Recognition of a MafI family immunity protein by a nanobody

The target was a MafI family immunity protein from Bacteroidota: MFNTKLKSSINEIITKASLFGLPQKDVDIAYEYINYNEHGLAIKHIADQLFEFDIKIDEPFYHSIISIADKMTMEKIQLDFLKNLVEE

The starting binder was a nanobody (VHH) of 121 residues: QVQLVETGGGSVQAGDSLTLSCAASERIFNLEIVGWYRQVPGKEREPVAALSVDSGVTNYADSVEGRFTISRDNAKNTMYLRMSSLKPEDTAVYYCAALASLSDGDPYIYWGQGTQVTVSS

Structure prediction before any mutation:
Amino acid sequence: MFNTKLKSSINEIITKASLFGLPQKDVDIAYEYINYNEHGLAIKHIADQLFEFDIKIDEPFYHSIISIADKMTMEKIQLDFLKNLVEE
Amino acid sequence: QVQLVETGGGSVQAGDSLTLSCAASERIFNLEIVGWYRQVPGKEREPVAALSVDSGVTNYADSVEGRFTISRDNAKNTMYLRMSSLKPEDTAVYYCAALASLSDGDPYIYWGQGTQVTVSS
Repeated sequence: MFNTKLKSSINEIITKASLFGLPQKDVDIAYEYINYNEHGLAIKHIADQLFEFDIKIDEPFYHSIISIADKMTMEKIQLDFLKNLVEE
Repeated sequence: QVQLVETGGGSVQAGDSLTLSCAASERIFNLEIVGWYRQVPGKEREPVAALSVDSGVTNYADSVEGRFTISRDNAKNTMYLRMSSLKPEDTAVYYCAALASLSDGDPYIYWGQGTQVTVSS
């Protein structure tokens, strides 16, 4: 059963991460996870690589990631480190 | 139809400065992120600099941090990349990009045609 709303929201996150400066290799890996319906792995990969490359994000983007993670019942503690990338 | 046009590329010597400009043919509504990318023939396009429009957050590739500055003039629908202390390794085609949310909420990226920057030692 497809979840088009969930996939659309994750695609938006990947697209924005790309424009914030995430390397194409990691963008491609995240889309590959979506192709296999591994939505949690896609989000975790994006988050981990944003941190690895020290890519700064803003509050709205951070909240969009947390919101989708909550909808997927991911443990928010796994993504708390993203707060360290938020600038004002 | 929105068009992004880069200008300011050219050939310079190592240590020189250049400023690239990227003008949008018309106002981009719901503009969220603007950025610069570069591509060396045979390699993937890589991010260089990014600016979040509302928050002002910037990101730079490690190889250019401290040397390049991204900025934007909202009134002129133009973004800039000021490049200083240029190195031969900065030789590439530079592309500007703009991410906007369409009326249905979907993201869309406008890309420019690219401008060549060549840095001789």

Residues are numbered sequentially along each chain, not by an antibody scheme. All structures were computed, and each verdict on binding is a prediction from the modelled interface, not a measurement.

The site centred on a target helix bearing Glu12, Thr15, Lys16, Leu19 and Phe20, beside a target loop running from Asp54 to Asp58. The binder's CDR1 and CDR3 lay against the helix, while CDR2 spanned target Phe20 and the loop. Each variant was made from the best design so far, called the parent sequence, and compared with it.

Ile33→Leu in CDR1 likely made the nanobody a looser binder than the parent sequence. Ile33 had rested against target Lys16, Leu19 and Phe20, whereas the leucine variant could not be placed reliably and was dropped. The two residues are isomers, so shape probably mattered here beyond hydrophobicity alone.

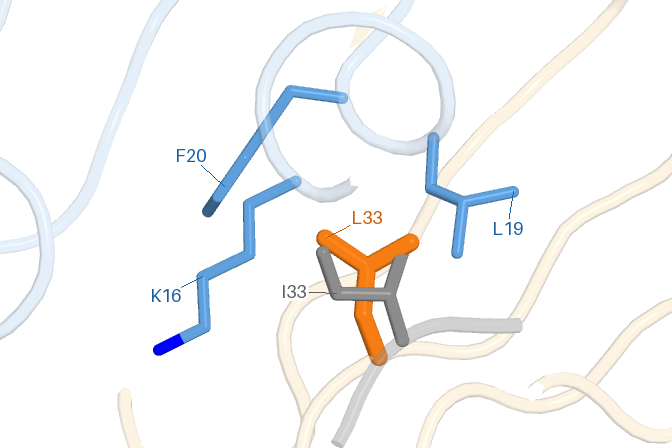
Ile33→Leu beside target Lys16, Leu19 and Phe20, with the old side chain gray, the new one orange and target residues blue. Only one of the repeated predictions is pictured each time, with dashes for its possible hydrogen bonds; the description keeps to bonds found in a majority of the models.

For Asn59→Ile + Ile109→Arg, predicted binding was much lower, and the pair was discarded. In CDR2, Asn59 had hydrogen-bonded to the backbone of target Phe20 and Lys56; in CDR3, Ile109 had covered target Thr15 and Leu19. No dependable complex emerged. One substitution removed a hydrogen-bonding amide and the other brought charge to a largely nonpolar contact, but their effects could not be separated.

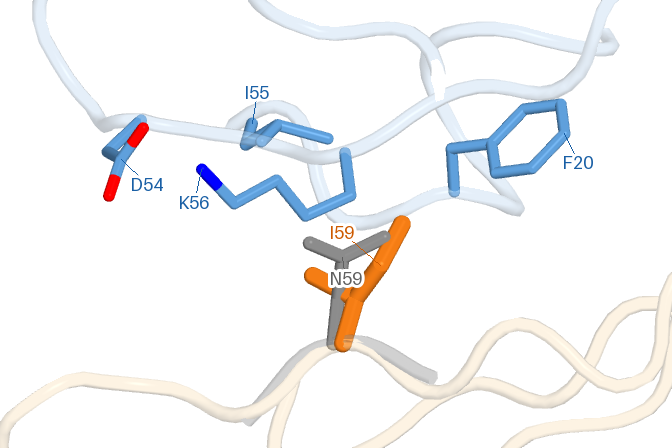
Asn59→Ile, laid onto the parent's pose, with target Phe20, Asp54, Ile55 and Lys56.

Leu99→Ile within CDR3 was predicted to disfavor binding strongly. Leu99 had fitted against target Thr15, Lys16 and Leu19, and the variant found no well-defined position. Moving the branch point nearer the backbone may have spoiled that fit or disturbed the loop, and leucine stayed.

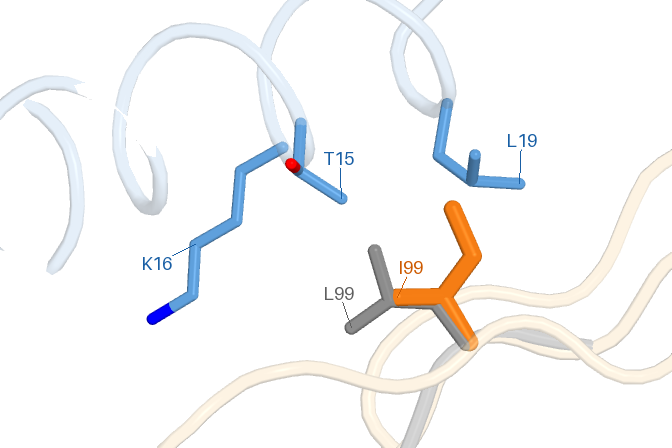
Leu99→Ile, laid onto the parent's pose, with target Thr15, Lys16 and Leu19.

Pro107→Val in CDR3 came out ahead of the parent sequence in predicted binding and was carried forward. Valine touched target Glu12 and Thr15, as proline had, but contacts shifted elsewhere. Binder Tyr37 moved its hydrogen bond from the backbone of target Ser18 to that of Leu19, binder Glu44 met target Gln24, and binder Ser55 lost its hydrogen bond and packing with target Asp58. Removing the proline ring may have let the nanobody settle differently.

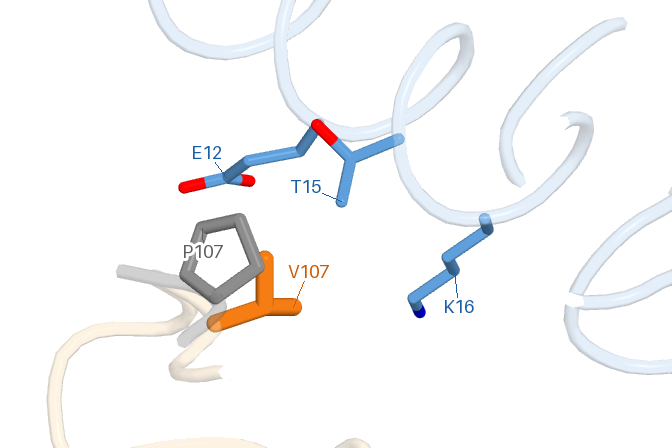
Pro107→Val with target Glu12, Thr15 and Lys16.

Taken on its own, Ile109→Trp appeared in the model to disfavor binding heavily, and it was not kept. Isoleucine had lain on target Thr15 and Leu19; with tryptophan, the binder's placement became uncertain. The indole was plausibly too bulky for the space beside the helix.

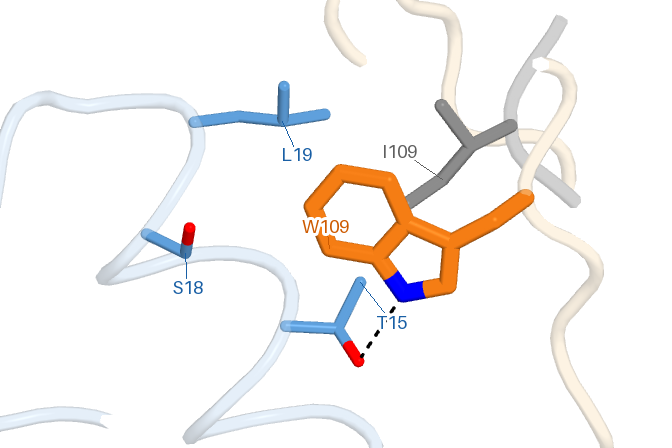
Ile109→Trp with target Thr15, Ser18 and Leu19.

Val107→Phe was predicted to make the binder neither tighter nor looser, so valine remained. Phenylalanine met the same target residues, Glu12 and Thr15, and binder Asp106 no longer sat near the like charge of Glu12. The position seemed to have room for an aromatic ring without rewarding it.

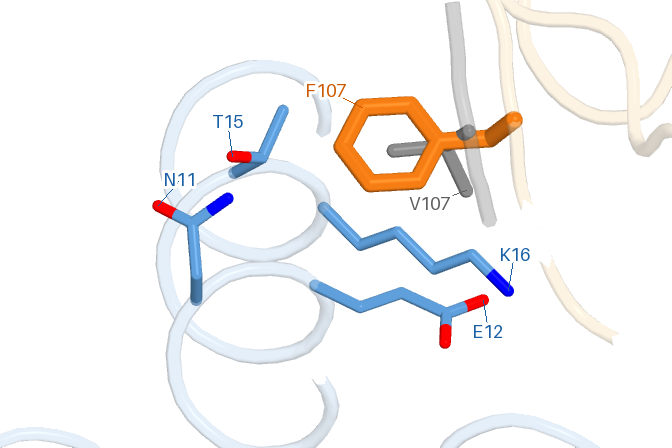
Val107→Phe with target Asn11, Glu12, Thr15 and Lys16.

For Ile33→Val + Asn59→Thr, computed binding fell sharply, and neither was retained. The model gave no trustworthy arrangement. Valine offered less surface to target Lys16, Leu19 and Phe20, and threonine may have been too short to reach the target backbone as asparagine had. Either change, or both, could have been responsible.

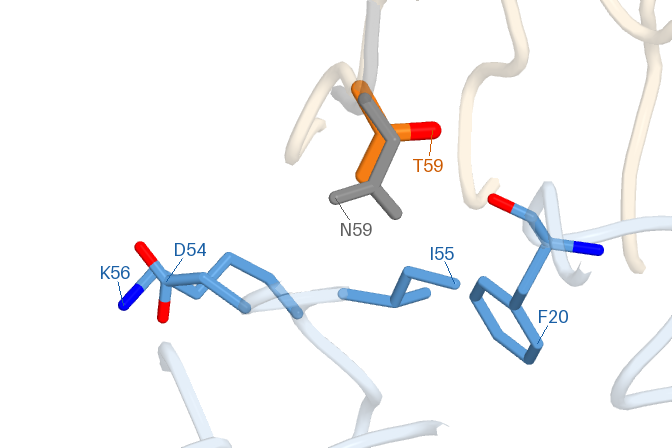
Asn59→Thr, laid onto the parent's pose, with target Phe20, Asp54, Ile55 and Lys56.

Ser52→Lys + Ser55→Asp within CDR2 was predicted to disfavor binding greatly and was set aside. Ser52 had touched target Phe20 and hydrogen-bonded to target Asp58, while Ser55 only grazed target Asp58, Glu87 and Glu88. The new contacts could not be established. Lysine may have crowded a small space, and aspartate may have been repelled by the acidic patch.

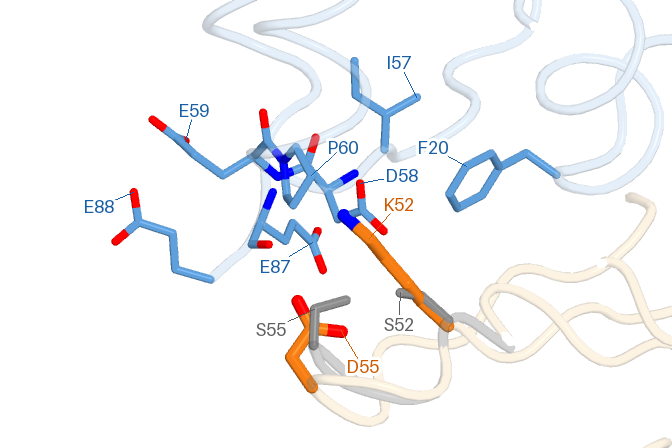
Ser52→Lys + Ser55→Asp, laid onto the parent's pose, with target Phe20, Asp58, Glu87, Glu88 and their neighbours.

Ser101→Arg in CDR3 was expected to bind better than the parent sequence and was adopted. Serine had made no consistent contact, whereas arginine formed a salt bridge with target Glu12. This pairing apparently outweighed both its proximity to positively charged target Lys16 and the loss of contact between binder Val107 and target Thr15. The close approach of binder Asp106 to target Glu12 also disappeared.

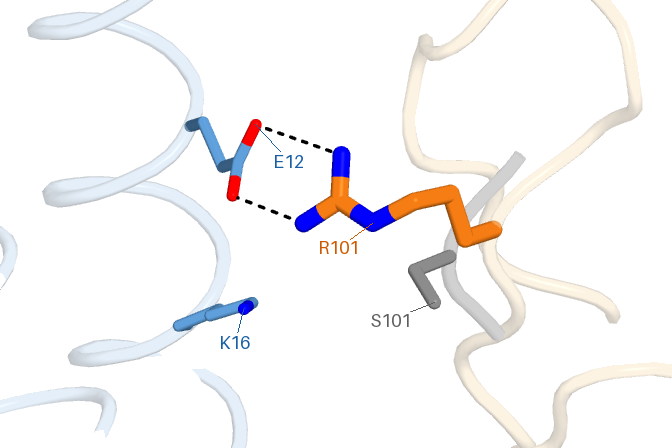
Ser101→Arg with target Glu12 and Lys16.

By itself, Asn59→Asp appeared to weaken predicted binding severely and was rejected. The parent's hydrogen bonds to the backbone of target Phe20 and Lys56 gave way to an ill-defined complex. Aspartate has nearly the shape of asparagine but carries a charge and lacks its side-chain donor, which suggested that the amide itself was needed.

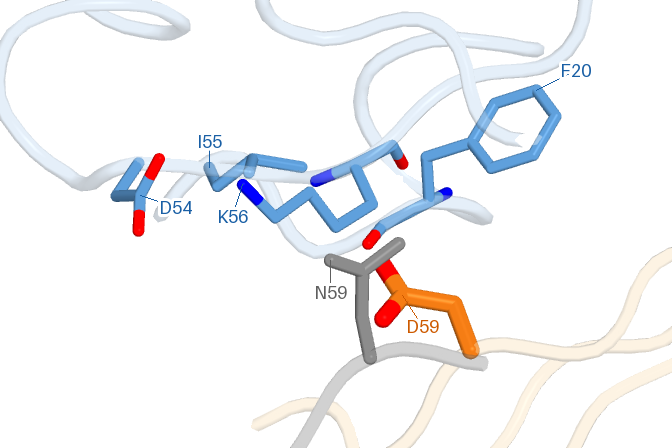
Asn59→Asp with target Phe20, Asp54, Ile55 and Lys56.

Leu99→Glu likely made a far looser binder, leaving the parent sequence unchanged. Leucine had been in contact with target Lys16 and Leu19, and the variant had no reliable placement. Although glutamate might in principle pair with the lysine, burying a carboxylate beside Leu19 probably cost more than it could return.

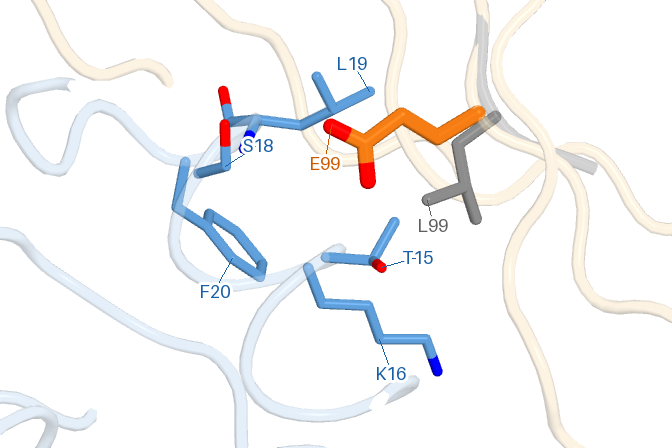
Leu99→Glu, laid onto the parent's pose, with target Thr15, Lys16, Ser18, Leu19 and Phe20.

For Gly105→Asn + Ile109→Pro, both in CDR3, predicted binding was higher, and the pair entered the parent sequence. Gly105 had only brushed target Glu12, whereas asparagine hydrogen-bonded to target Ser9. Proline gave up isoleucine's packing on target Thr15 and Leu19, keeping a glancing contact with Thr15, while binder Val107 regained its contact with that threonine. The new hydrogen bond, a stiffer loop or both may have contributed.

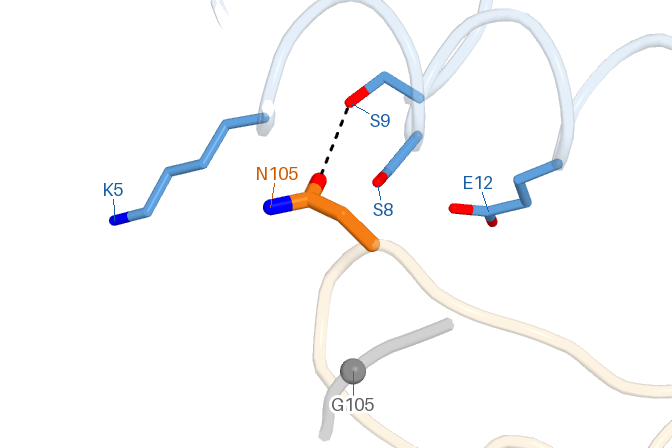
Gly105→Asn, with the old binder laid onto the new pose, beside target Lys5, Ser8, Ser9 and Glu12.

Leu99→Pro was computed to disfavor binding strongly and was dropped. Leucine's packing had by then narrowed to target Lys16, yet its replacement left no convincing complex. Proline both shortens the side chain and restricts the backbone, so it may have distorted the base of CDR3.

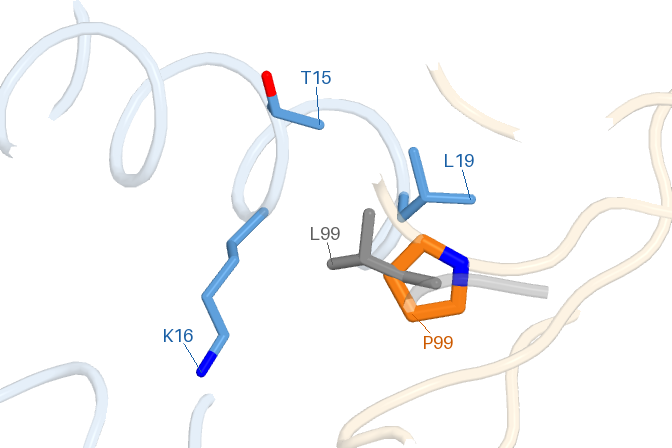
Leu99→Pro, laid onto the parent's pose, with target Thr15, Lys16 and Leu19.

Val107→Pro, a return to the starting residue, came out far behind the parent sequence in the prediction. Proline kept the contact with target Glu12 but lost Thr15, and binder Asn105 lost its hydrogen bond to target Ser9. Valine was retained, and the effect two residues away suggested that it helped set the course of the loop.

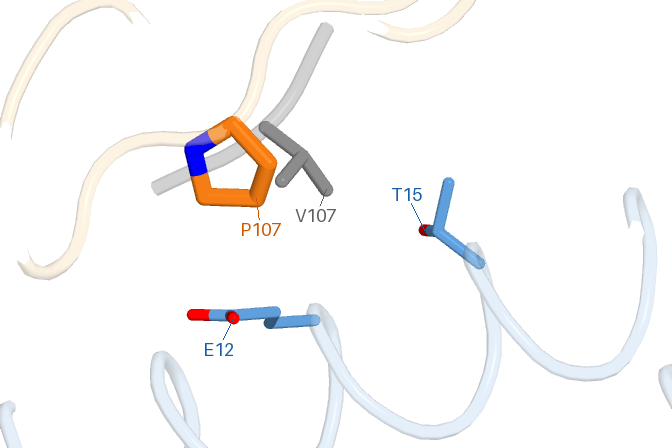
Val107→Pro with target Glu12 and Thr15.

Taken alone, Asn59→Met appeared highly unfavorable to modelled binding and was not adopted. Besides its hydrogen bonds, asparagine had nestled against target Ile55 and Lys56; the variant's position was unresolved. Methionine could offer packing surface, but presumably no substitute for the bonds to the target backbone.

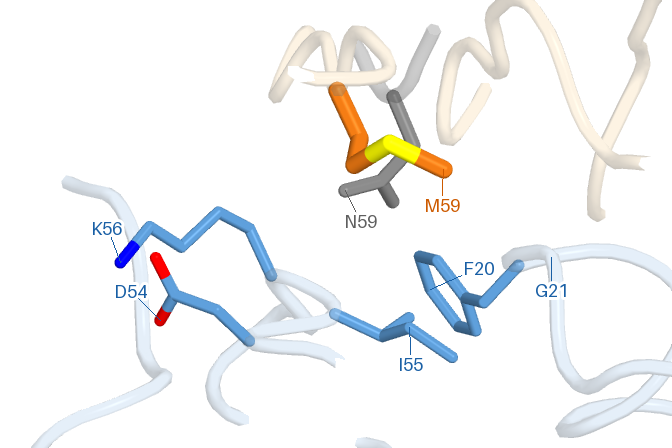
Asn59→Met with target Phe20, Gly21, Asp54, Ile55 and Lys56.

Glu32→Ile + Asn105→Gly was predicted to give a much looser binder, and the parent sequence stood. The pair removed the side chains behind two polar links, the salt bridge from CDR1 Glu32 to target Lys16 and the hydrogen bond from Asn105 to target Ser9. No secure binding mode remained, and the loss could not be apportioned between them.

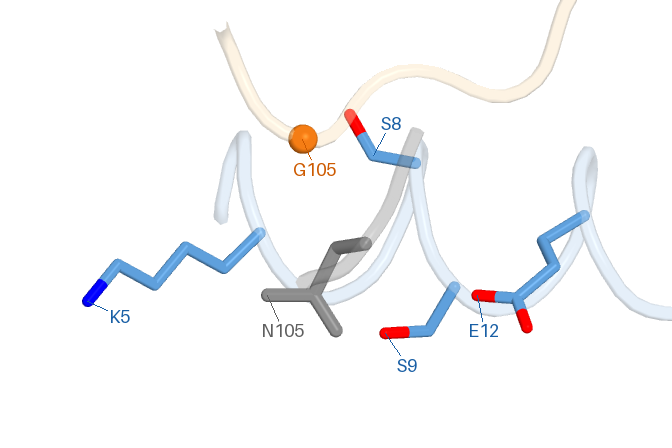
Asn105→Gly, laid onto the parent's pose, with target Lys5, Ser8, Ser9 and Glu12.

The best design carried Ser101→Arg + Gly105→Asn + Pro107→Val + Ile109→Pro, all in CDR3. Its interface was modelled with confidence, and it was predicted to bind far better than the starting nanobody.

Its sequence was: QVQLVETGGGSVQAGDSLTLSCAASERIFNLEIVGWYRQVPGKEREPVAALSVDSGVTNYADSVEGRFTISRDNAKNTMYLRMSSLKPEDTAVYYCAALARLSDNDVYPYWGQGTQVTVSS

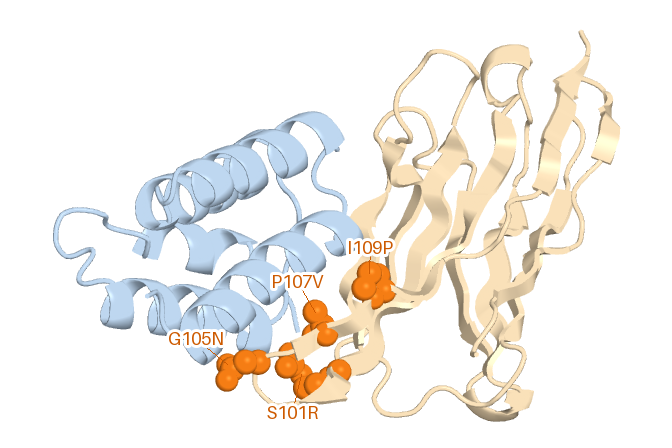
The final complex, with the target pale blue, the binder pale orange and side chains that differ from the start as orange spheres.

The predictions favored a binder that preserved a closely fitted centre. Ile33 and Leu99 supplied aliphatic side chains of particular shapes against the target helix, and Asn59 supplied an amide for the backbone of target Phe20 and Lys56. Binder Glu32 paired with target Lys16, and the small Ser52 with target Asp58, although neither was varied alone. The gains came in CDR3, from a positive side chain at 101 for target Glu12, valine at 107 (where phenylalanine did about as well), and Asn105, reaching target Ser9, together with Pro109. The predictions argued against swapping leucine and isoleucine at binder positions 33 and 99, glutamate or proline at 99, loss of the amide at 59, proline at 107, tryptophan at 109, and lysine at 52 combined with aspartate at 55.